Designing a small binder for a phasin surface

A binder for this phasin protein from Alphaproteobacteria faced a surface of mixed chemistry. Oily side chains sat among acids, bases and amides on a set of helices, and the chain ended in a loop carrying both kinds of charge. Covering such a surface means displacing water, which is favorable over hydrophobic groups but costly for charged ones unless they find new partners.

Target sequence: MALIEDLADQLAADTMTAMREMGDDQLYMQVSKVLGASSQTLQEAFLTSIRIRQAEVRARQFLEQTIAAARSGAAPPEAPRPAEDGH

Starting binder sequence: SIVRRIVRRAHEIFAEADPDAEVDEEQIAEDEAAVERALAKGGDDDDLIDHVWFHAEDAHQDVVDRLGAEGVAELRQRFRAEAREILEEHRRQ

Predicted structure:
């Protein structure tokens, strides 16, 4: 695969880590703007990696909540909506 | 609303690129709400456009996967131009 995808994924991973540590769930959009000023292709690859990582977080949260509900006999939670902040 | 109109246009662009894609009014409303929350801290037209497109890509990930980053970047350029025109027209009224 091309260098673009590798660079984009590495930057996306680092951005996700920074967002968790800083508590800033919007940082990736600012990084995206910087990328888009130079390369729209790199920007799109970055945003794709961000979406995949956000989806994985939401899926894991849903799984954990579903398991917890099943053990307590509560109704299963509704699936998290796909969104920047997981609301 | 002007935000919903721009959100709808983003979804329409994806539907034009893939005949199996559909425009989903519930998804449009969800995207509108998410974009409005993101802009609550402030933002210019480019911020609005970027947030709208991000949510439309999320809703149409199968098209994004098929087109790849370069193809989607081309759609984004078309969307940016159309969205700016929509915003300019709105301000003249």
């Amino acid at each position: 695969m091309a260098l673009i995808e590798d660079l984009a994924d590495q930057l996306a991973a680092d951005t996700m880590t920074a967002m968790r540590e800083m508590g800033d769930d919007q940082l990736y959009m600012q990084v995206s703007k910087v990328l888009g000023a130079s390369s729209q292709t790199l920007q799109e690859a970055f945003l794709t990696s961000i979406r995949i990582r956000q989806a994985e977080v939401r899926a894991r949260q849903f799984l954990e909540q579903t398991i917890a509900a099943a053990r307590s006999g509560a109704a299963p939670p509704e699936a998290p909506r796909p969104a920047e902040d997981g609301h | 609303s002007i935000v919903r109109r721009i959100v709808r246009r983003a979804h329409e662009i994806f539907a034009e690129a893939d005949p199996d894609a559909e425009v989903d009014e519930e998804q449009i409303a969800e995207d509108e709400a998410a974009v409005e929350r993101a802009l609550a801290k402030g933002g210019d037209d480019d911020d609005l456009i970027d947030h709208v497109w991000f949510h439309a890509e999320d809703a149409h990930q199968d098209v994004v996967d098929r087109l790849g980053a370069e193809g989607v970047a081309e759609l984004r350029q078309r969307f940016r131009a159309e969205a700016r025109e929509i915003l300019e027209e709105h301000r003249r009224q």

Every structure and binding outcome described here was computed, and none was measured. The starting design, a helical minibinder of 93 residues, could not be placed on the target with confidence. It served as the first reference, meaning the best design so far, on which each new variant was built and against which it was judged.

With Ala38 to Lys, Ala73 to Ser and Gln77 to Leu in the binder, the complex was predicted to be looser than with the reference. These substitutions added a positive charge to the binder's second helix, and a hydroxyl and an oily side chain to its fifth. Neither design settled reliably on the target, so contacts could not explain the loss, and the variant was dropped.

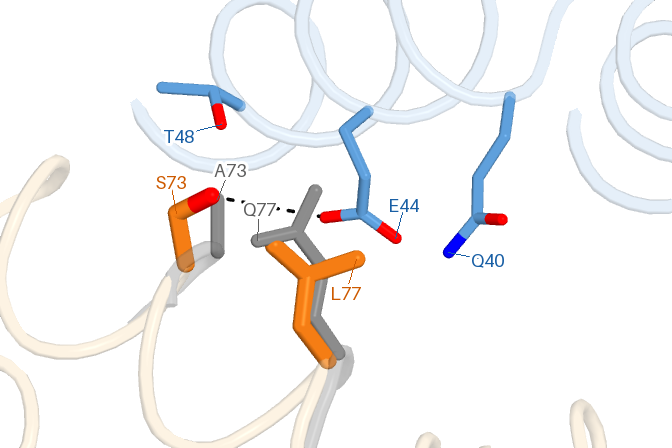
Ala73 to Ser and Gln77 to Leu near target Gln40, Glu44 and Thr48, with the old binder laid onto the new pose, old side chains in gray, new ones in orange and target residues in blue. In every panel, a dashed line is a polar contact in that particular model; only those that persist from model to model count as bonds in the text.

The predicted effect of Asp47 to Trp, Glu70 to Ser and Val72 to Tyr was a reduction in binding. The binder lost two acids and gained two aromatic rings across its third and fifth helices. Rings can bury a lot of surface, but the binder's placement remained uncertain, and no single substitution could be blamed.

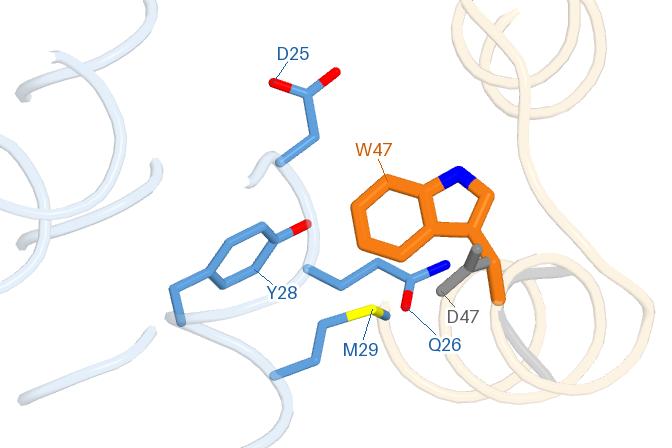
Asp47 to Trp near target Asp25, Gln26, Tyr28 and Met29, with the old binder laid onto the new pose.

After His51 to Glu, the binder was expected to bind more loosely. A mostly neutral ring in its third helix had become a negative charge. With no trustworthy arrangement before or after, the cause stayed unclear, and His51 was retained.

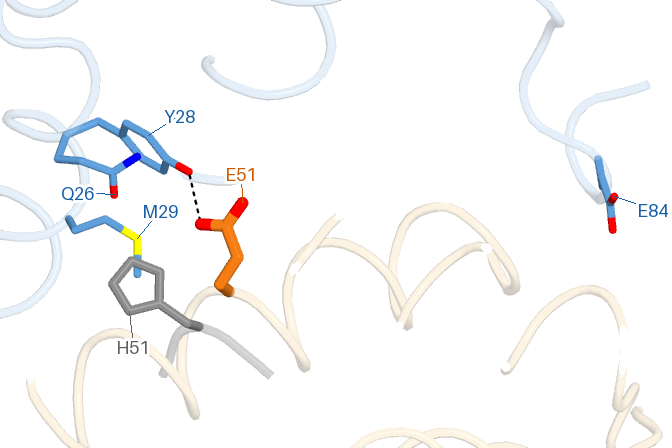
His51 to Glu with target Gln26, Tyr28, Met29 and Glu84.

Ala69 to Leu, Ala73 to Ser and Arg76 to Met came next, and predicted binding deteriorated. Together they made the binder's fifth helix more hydrophobic and removed a positive charge. Again there were no dependable contacts to interpret, and the starting design remained the reference.

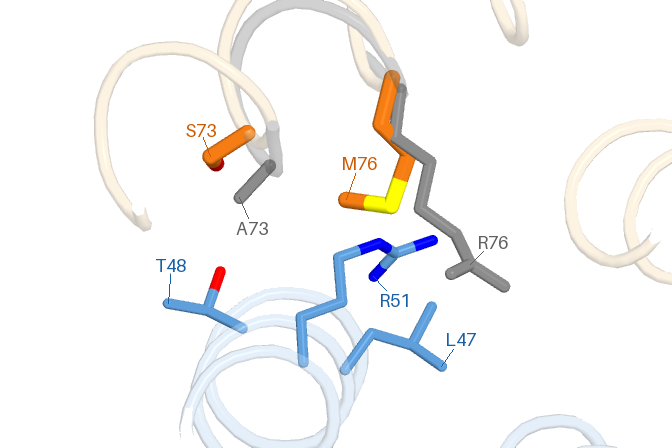
Arg76 to Met and Ala73 to Ser near target Leu47, Thr48 and Arg51, with the old binder laid onto the new pose.

The complex formed by the binder bearing Asp58 to Ser was predicted to be tighter than with the reference. The binder now took up a definite position, with Ser58 in its third helix just grazing the target's Arg51. So light a contact hardly explained the gain. Perhaps a small neutral side chain was easier to fit at the interface than a carboxylate, which is costly to strip of water. This variant became the reference.

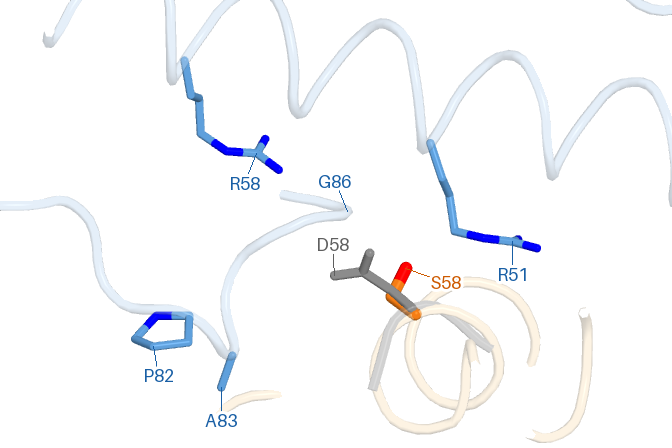
Asp58 to Ser with target Arg51, Arg58, Pro82, Ala83 and Gly86.

The computed effect of Gln27 to Glu on binding was neutral. Neither the amide nor the acid at this position in the binder's second helix kept a lasting contact with the target, so the added charge apparently had little to act on. Gln27 stayed.

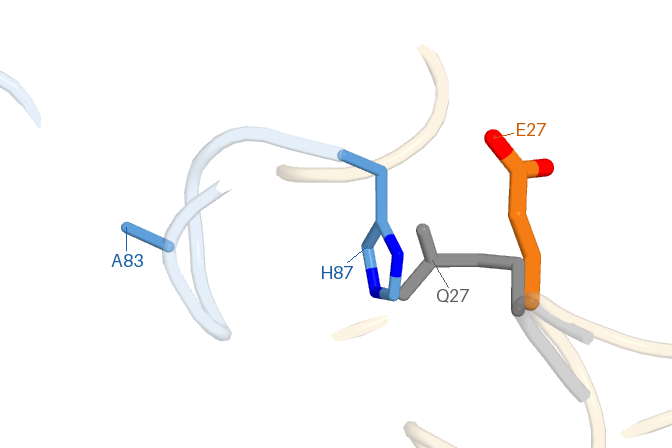
Gln27 to Glu with target Ala83 and His87.

After Asp50 to Asn, Phe54 to Met and Glu57 to Met, the binder was predicted to bind far more loosely. In the reference, its Phe54 had nestled against the target's Tyr28, Met29, Leu47, Ile50 and Arg51. Its Asp50 had brushed target Met29 and Lys33, while its Glu57 had formed a salt bridge with target Arg51, close to the like charge of target Glu44. The variant had no reliable placement and was discarded. Trading a rigid ring for a flexible chain in that hydrophobic patch was a plausible cause, though the three substitutions could not be separated.

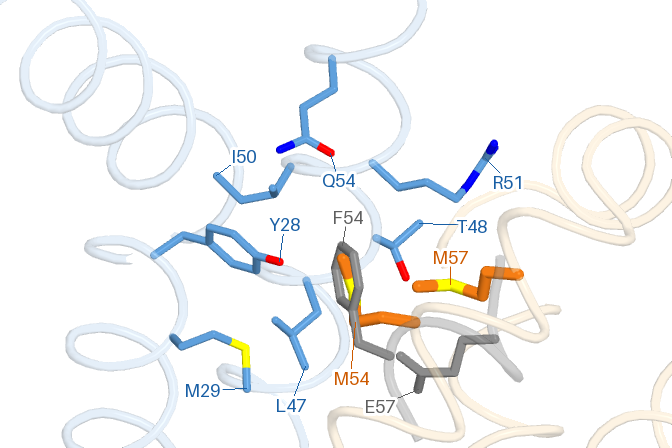
Phe54 to Met and Glu57 to Met with target Tyr28, Met29, Leu47, Ile50 and Arg51.

With Phe54 to Tyr, predicted binding improved over the reference. The binder's ring still lay against target Tyr28, Met29, Leu47 and Arg51, and although it lost touch with Ile50, it gained a hydrogen bond to the target's Gln54. Tyrosine probably suited a hydrophobic patch with a polar rim, offering a ring for the one and a hydroxyl for the other. Tyr54 joined Ser58 in the reference.

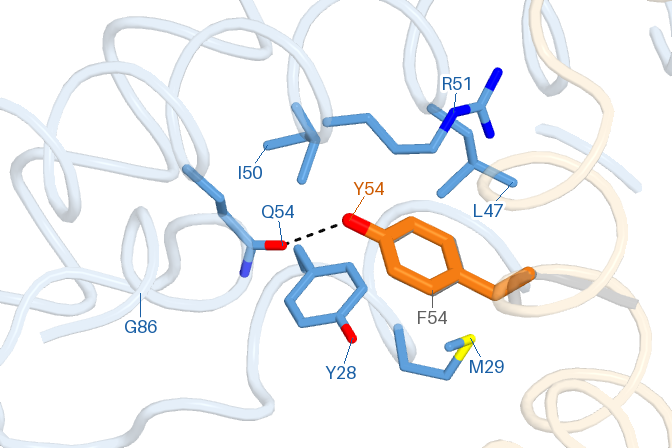
Phe54 to Tyr with target Tyr28, Met29, Leu47, Ile50, Arg51 and Gln54.

The complex with the binder bearing Asp50 to Glu was modelled as far looser. The binder's Asp50 had made only glancing contact with target Met29 and Lys33, yet lengthening it by one methylene left the whole arrangement in doubt. The charge was unchanged, so reach or shape may have mattered, but those faint contacts did not account for so large a loss. Asp50 was kept.

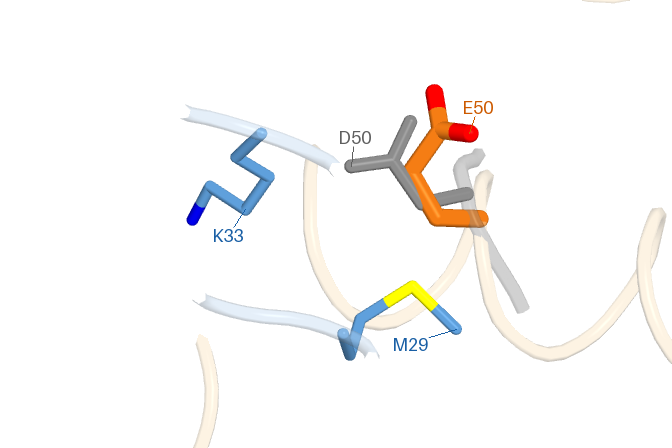
Asp50 to Glu with target Met29 and Lys33.

The predicted effect of His51 to Pro was a large reduction in binding. The binder's His51 had rested on the target's Met29, and with proline no dependable complex emerged. Proline lacks the backbone hydrogen that a helix needs, so it may have distorted the helix carrying Tyr54. Glutamate had also fared worse here, suggesting that the histidine's own contact was useful too.

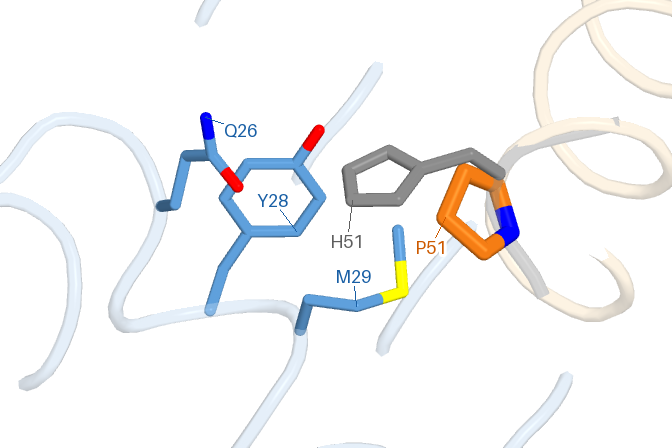
His51 to Pro near target Gln26, Tyr28 and Met29, with the variant laid onto the earlier design's pose.

After Ala73 to Asn, the binder was expected to bind much more loosely. Ala73, in its fifth helix, had sat against the target's Gln40, whereas the asparagine variant found no convincing position. A larger, polar side chain may not have fitted where the two helices met. Both variants containing Ser73 had also lost ground, though alongside other substitutions. The alanine stayed.

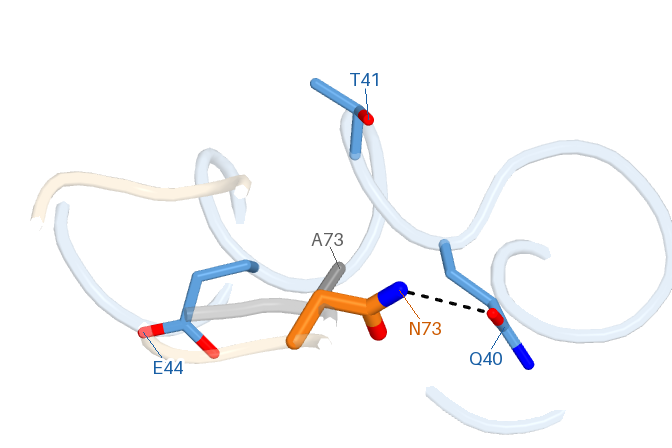
Ala73 to Asn with target Gln40, Thr41 and Glu44.

With Glu57 to Gly, predicted binding improved greatly. The binder gave up its Glu57 salt bridge and its Gln61 hydrogen bond to target Arg51, which glycine only skimmed, but it also shed an acid lying close to target Glu44. Elsewhere, the backbone of binder Tyr54 gained a hydrogen bond to target Arg51, and binder Val64 came to rest on target Thr48. Relief of repulsion and extra room probably outweighed the lost bonds. Met57 had removed the same charge in a variant that fared badly, but it was bulkier and came with other substitutions. Gly57 was carried forward.

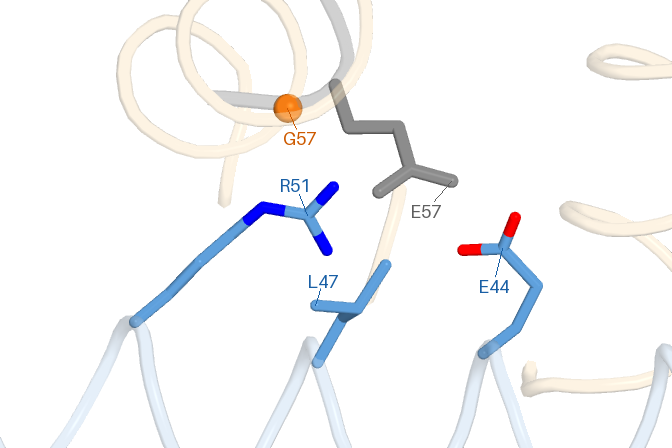
Glu57 to Gly with target Glu44, Leu47 and Arg51.

The complex with the binder bearing Ala69 to Ser was predicted to be about as tight as with the reference. Both residues fitted against the target's Thr41, Glu44 and Ala45, and serine added a hydrogen bond to the Ala45 backbone. That bond may only have repaid the cost of taking the hydroxyl out of water. Ala69 remained.

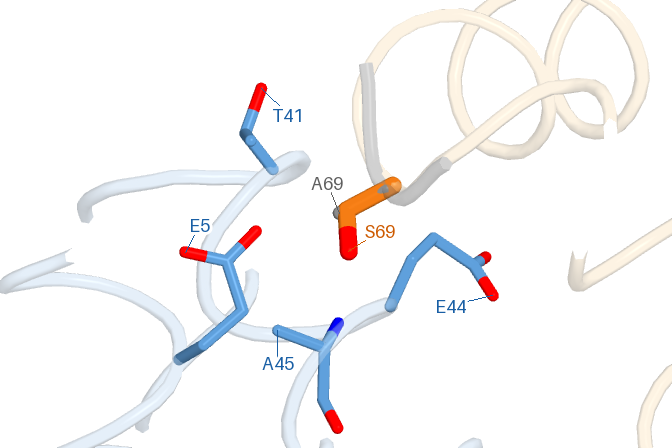
Ala69 to Ser with target Glu5, Thr41, Glu44 and Ala45.

The computed effect of Arg84 to Glu was neutral. This reversed a charge in the binder's fifth helix, at a position with no persistent target contact in either form. Binder Asp50 picked up contact with target Met29 and a salt bridge to target Lys33, but with no net benefit the reference stood.

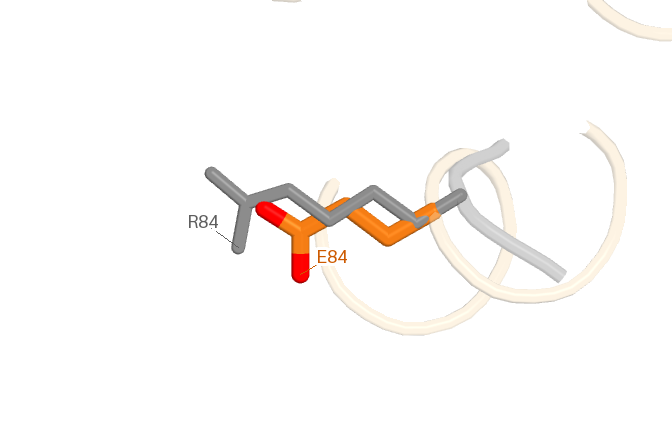
Arg84 to Glu, with no target residue close enough to be drawn.

After Ala38 to Asp, the binder was expected to bind as before. A faint contact with the target's Gln26 became a hydrogen bond from the binder's backbone, and binder Glu30 gained a salt bridge to target Arg81. Such polar contacts at the edge of an interface compete with water, which may be why they added little. The substitution was not kept.

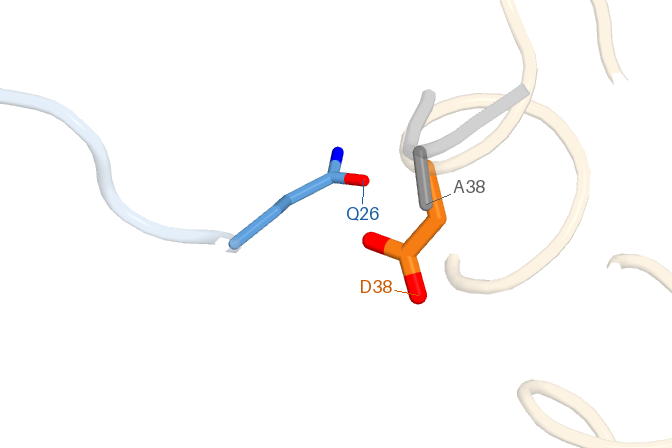
Ala38 to Asp with target Gln26.

With Ala21 to Ser, predicted binding held steady. This position lay in a binder loop and did not consistently reach the target with either side chain, so an extra hydroxyl presumably made little difference. The reference was unchanged.

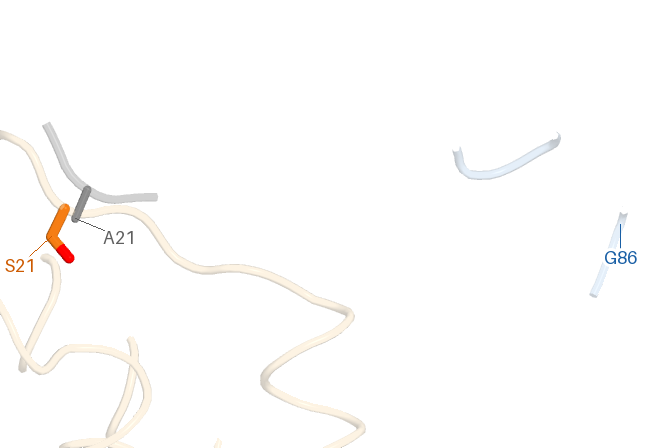
Ala21 to Ser with target Gly86.

The complex with the binder bearing Asp20 to Glu, Glu30 to Ala and Glu74 to Arg was predicted to be tighter. None of the old residues had held a stable target contact, and of the new ones only Ala30 did, lying against Arg81 in the target's tail. Binder Asp24 also gained a salt bridge to that arginine, while binder Gln27 formed hydrogen bonds to it and to the backbone of target Pro82. The smaller residue at position 30 may have let the tail settle against the binder, but no variant tested it alone. All three substitutions entered the reference.

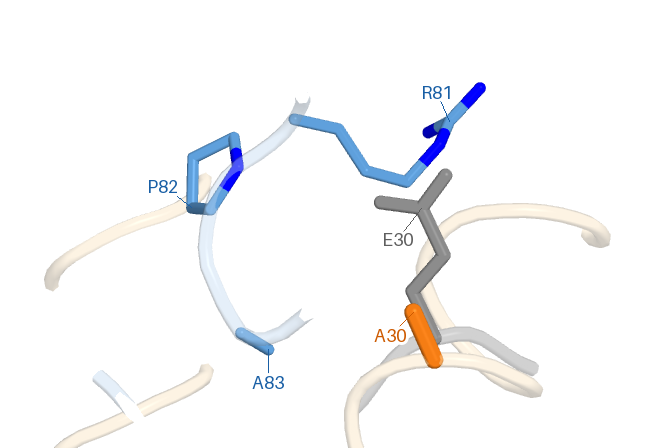
Glu30 to Ala with target Arg81, Pro82 and Ala83.

The predicted effect of Asp31 to Ile was a large reduction in binding. Asp31, in the binder's second helix, had only just reached target Ala83, and isoleucine made no lasting contact. The wider damage was at target Arg81, which lost its salt bridges to binder Asp24 and Glu26 and its hydrogen bond to binder Gln27. The aspartate may have supported this network indirectly, through its charge or the local shape, and it was retained.

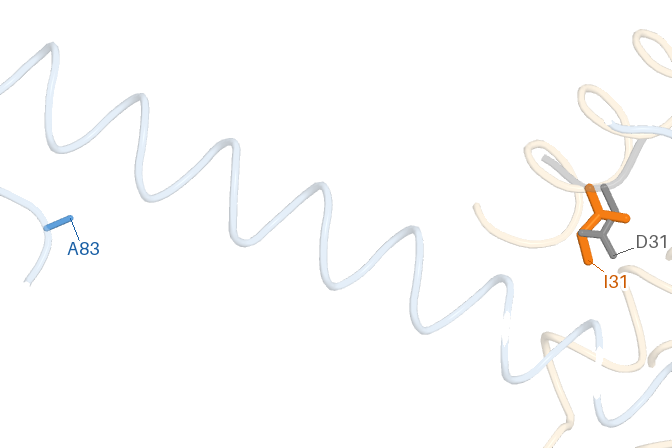
Asp31 to Ile with target Ala83.

After Val72 to Glu, the binder was predicted to bind far more loosely. Its valine had leaned on the target's Glu44, and the substitution put a like charge there. The new glutamate did form a hydrogen bond to target Thr48 and a salt bridge to target Arg51. Binder Lys41, Asp50 and Tyr54 also gained contacts with target Asp25, Met29 and Gln54, respectively. However, the bonds from binder Asp24, Glu26 and Gln27 to target Arg81 were lost. As at position 57, pairing with target Arg51 apparently did not make up for placing an acid beside Glu44. Val72 stayed.

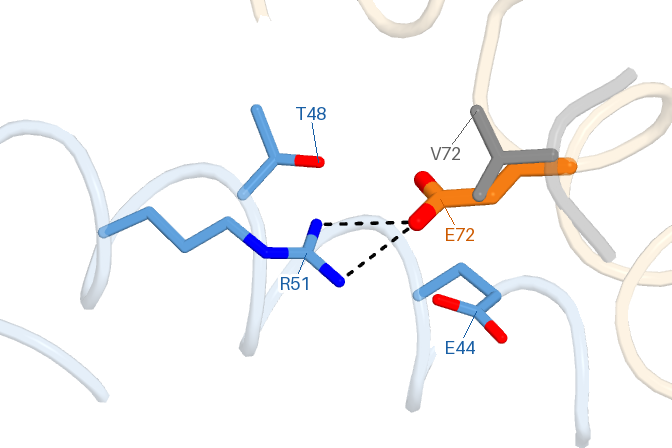
Val72 to Glu with target Glu44, Thr48 and Arg51.

The best design overall therefore carried Asp20 to Glu, Glu30 to Ala, Phe54 to Tyr, Glu57 to Gly, Asp58 to Ser and Glu74 to Arg. It was predicted to bind far better than the starting design, with a confidently modelled interface.

Final binder sequence: SIVRRIVRRAHEIFAEADPEAEVDEEQIAADEAAVERALAKGGDDDDLIDHVWYHAGSAHQDVVDRLGAEGVARLRQRFRAEAREILEEHRRQ

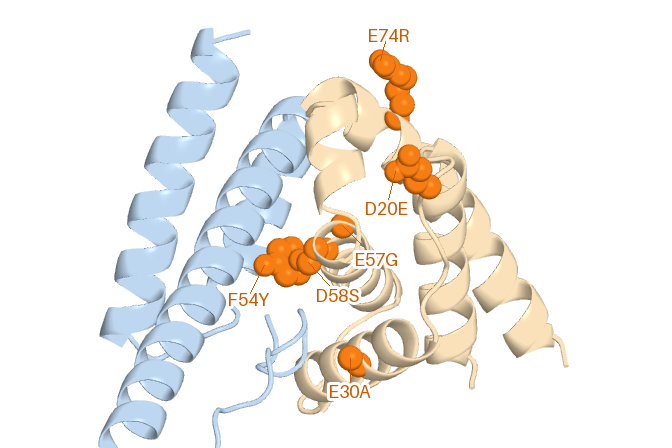
The whole final complex, with the target in pale blue, the binder in pale orange and the side chains that differ from the start as orange spheres.

For this target, the predictions favored an aromatic residue at binder position 54, tyrosine over phenylalanine, covering target Tyr28, Met29, Leu47, Ile50 and Arg51. Its hydrogen bond to target Gln54 did not persist in the final model, so the hydroxyl's role was uncertain. Nearby, binder His51 lay on target Met29 and Asp47 paired with target Lys33, while aspartate was preferred to glutamate at position 50. Facing target Arg51, the favored binder residues were small and neutral, Gly57 and Ser58.

Along target Gln40 to Thr48, the favored binder presented compact side chains at Val64, Ala69, Val72 and Ala73, with serine tolerated at 69. Its Trp53 and Arg76 supplied a hydrogen bond and a salt bridge to target Glu44, and its Gln77 bonded to target Gln40. At the target's tail, binder Asp24, Glu26, Gln27 and Ala30 held Arg81, apparently helped by Asp31, while binder Ala34, Arg37 and His55 met target Ala83.

The predictions argued against acids beside target Glu44, proline in the binder's third helix, a larger polar residue at position 73, and anything that disturbed the network around target Arg81. An added hydrogen bond or salt bridge was not, by itself, a dependable sign of better predicted binding.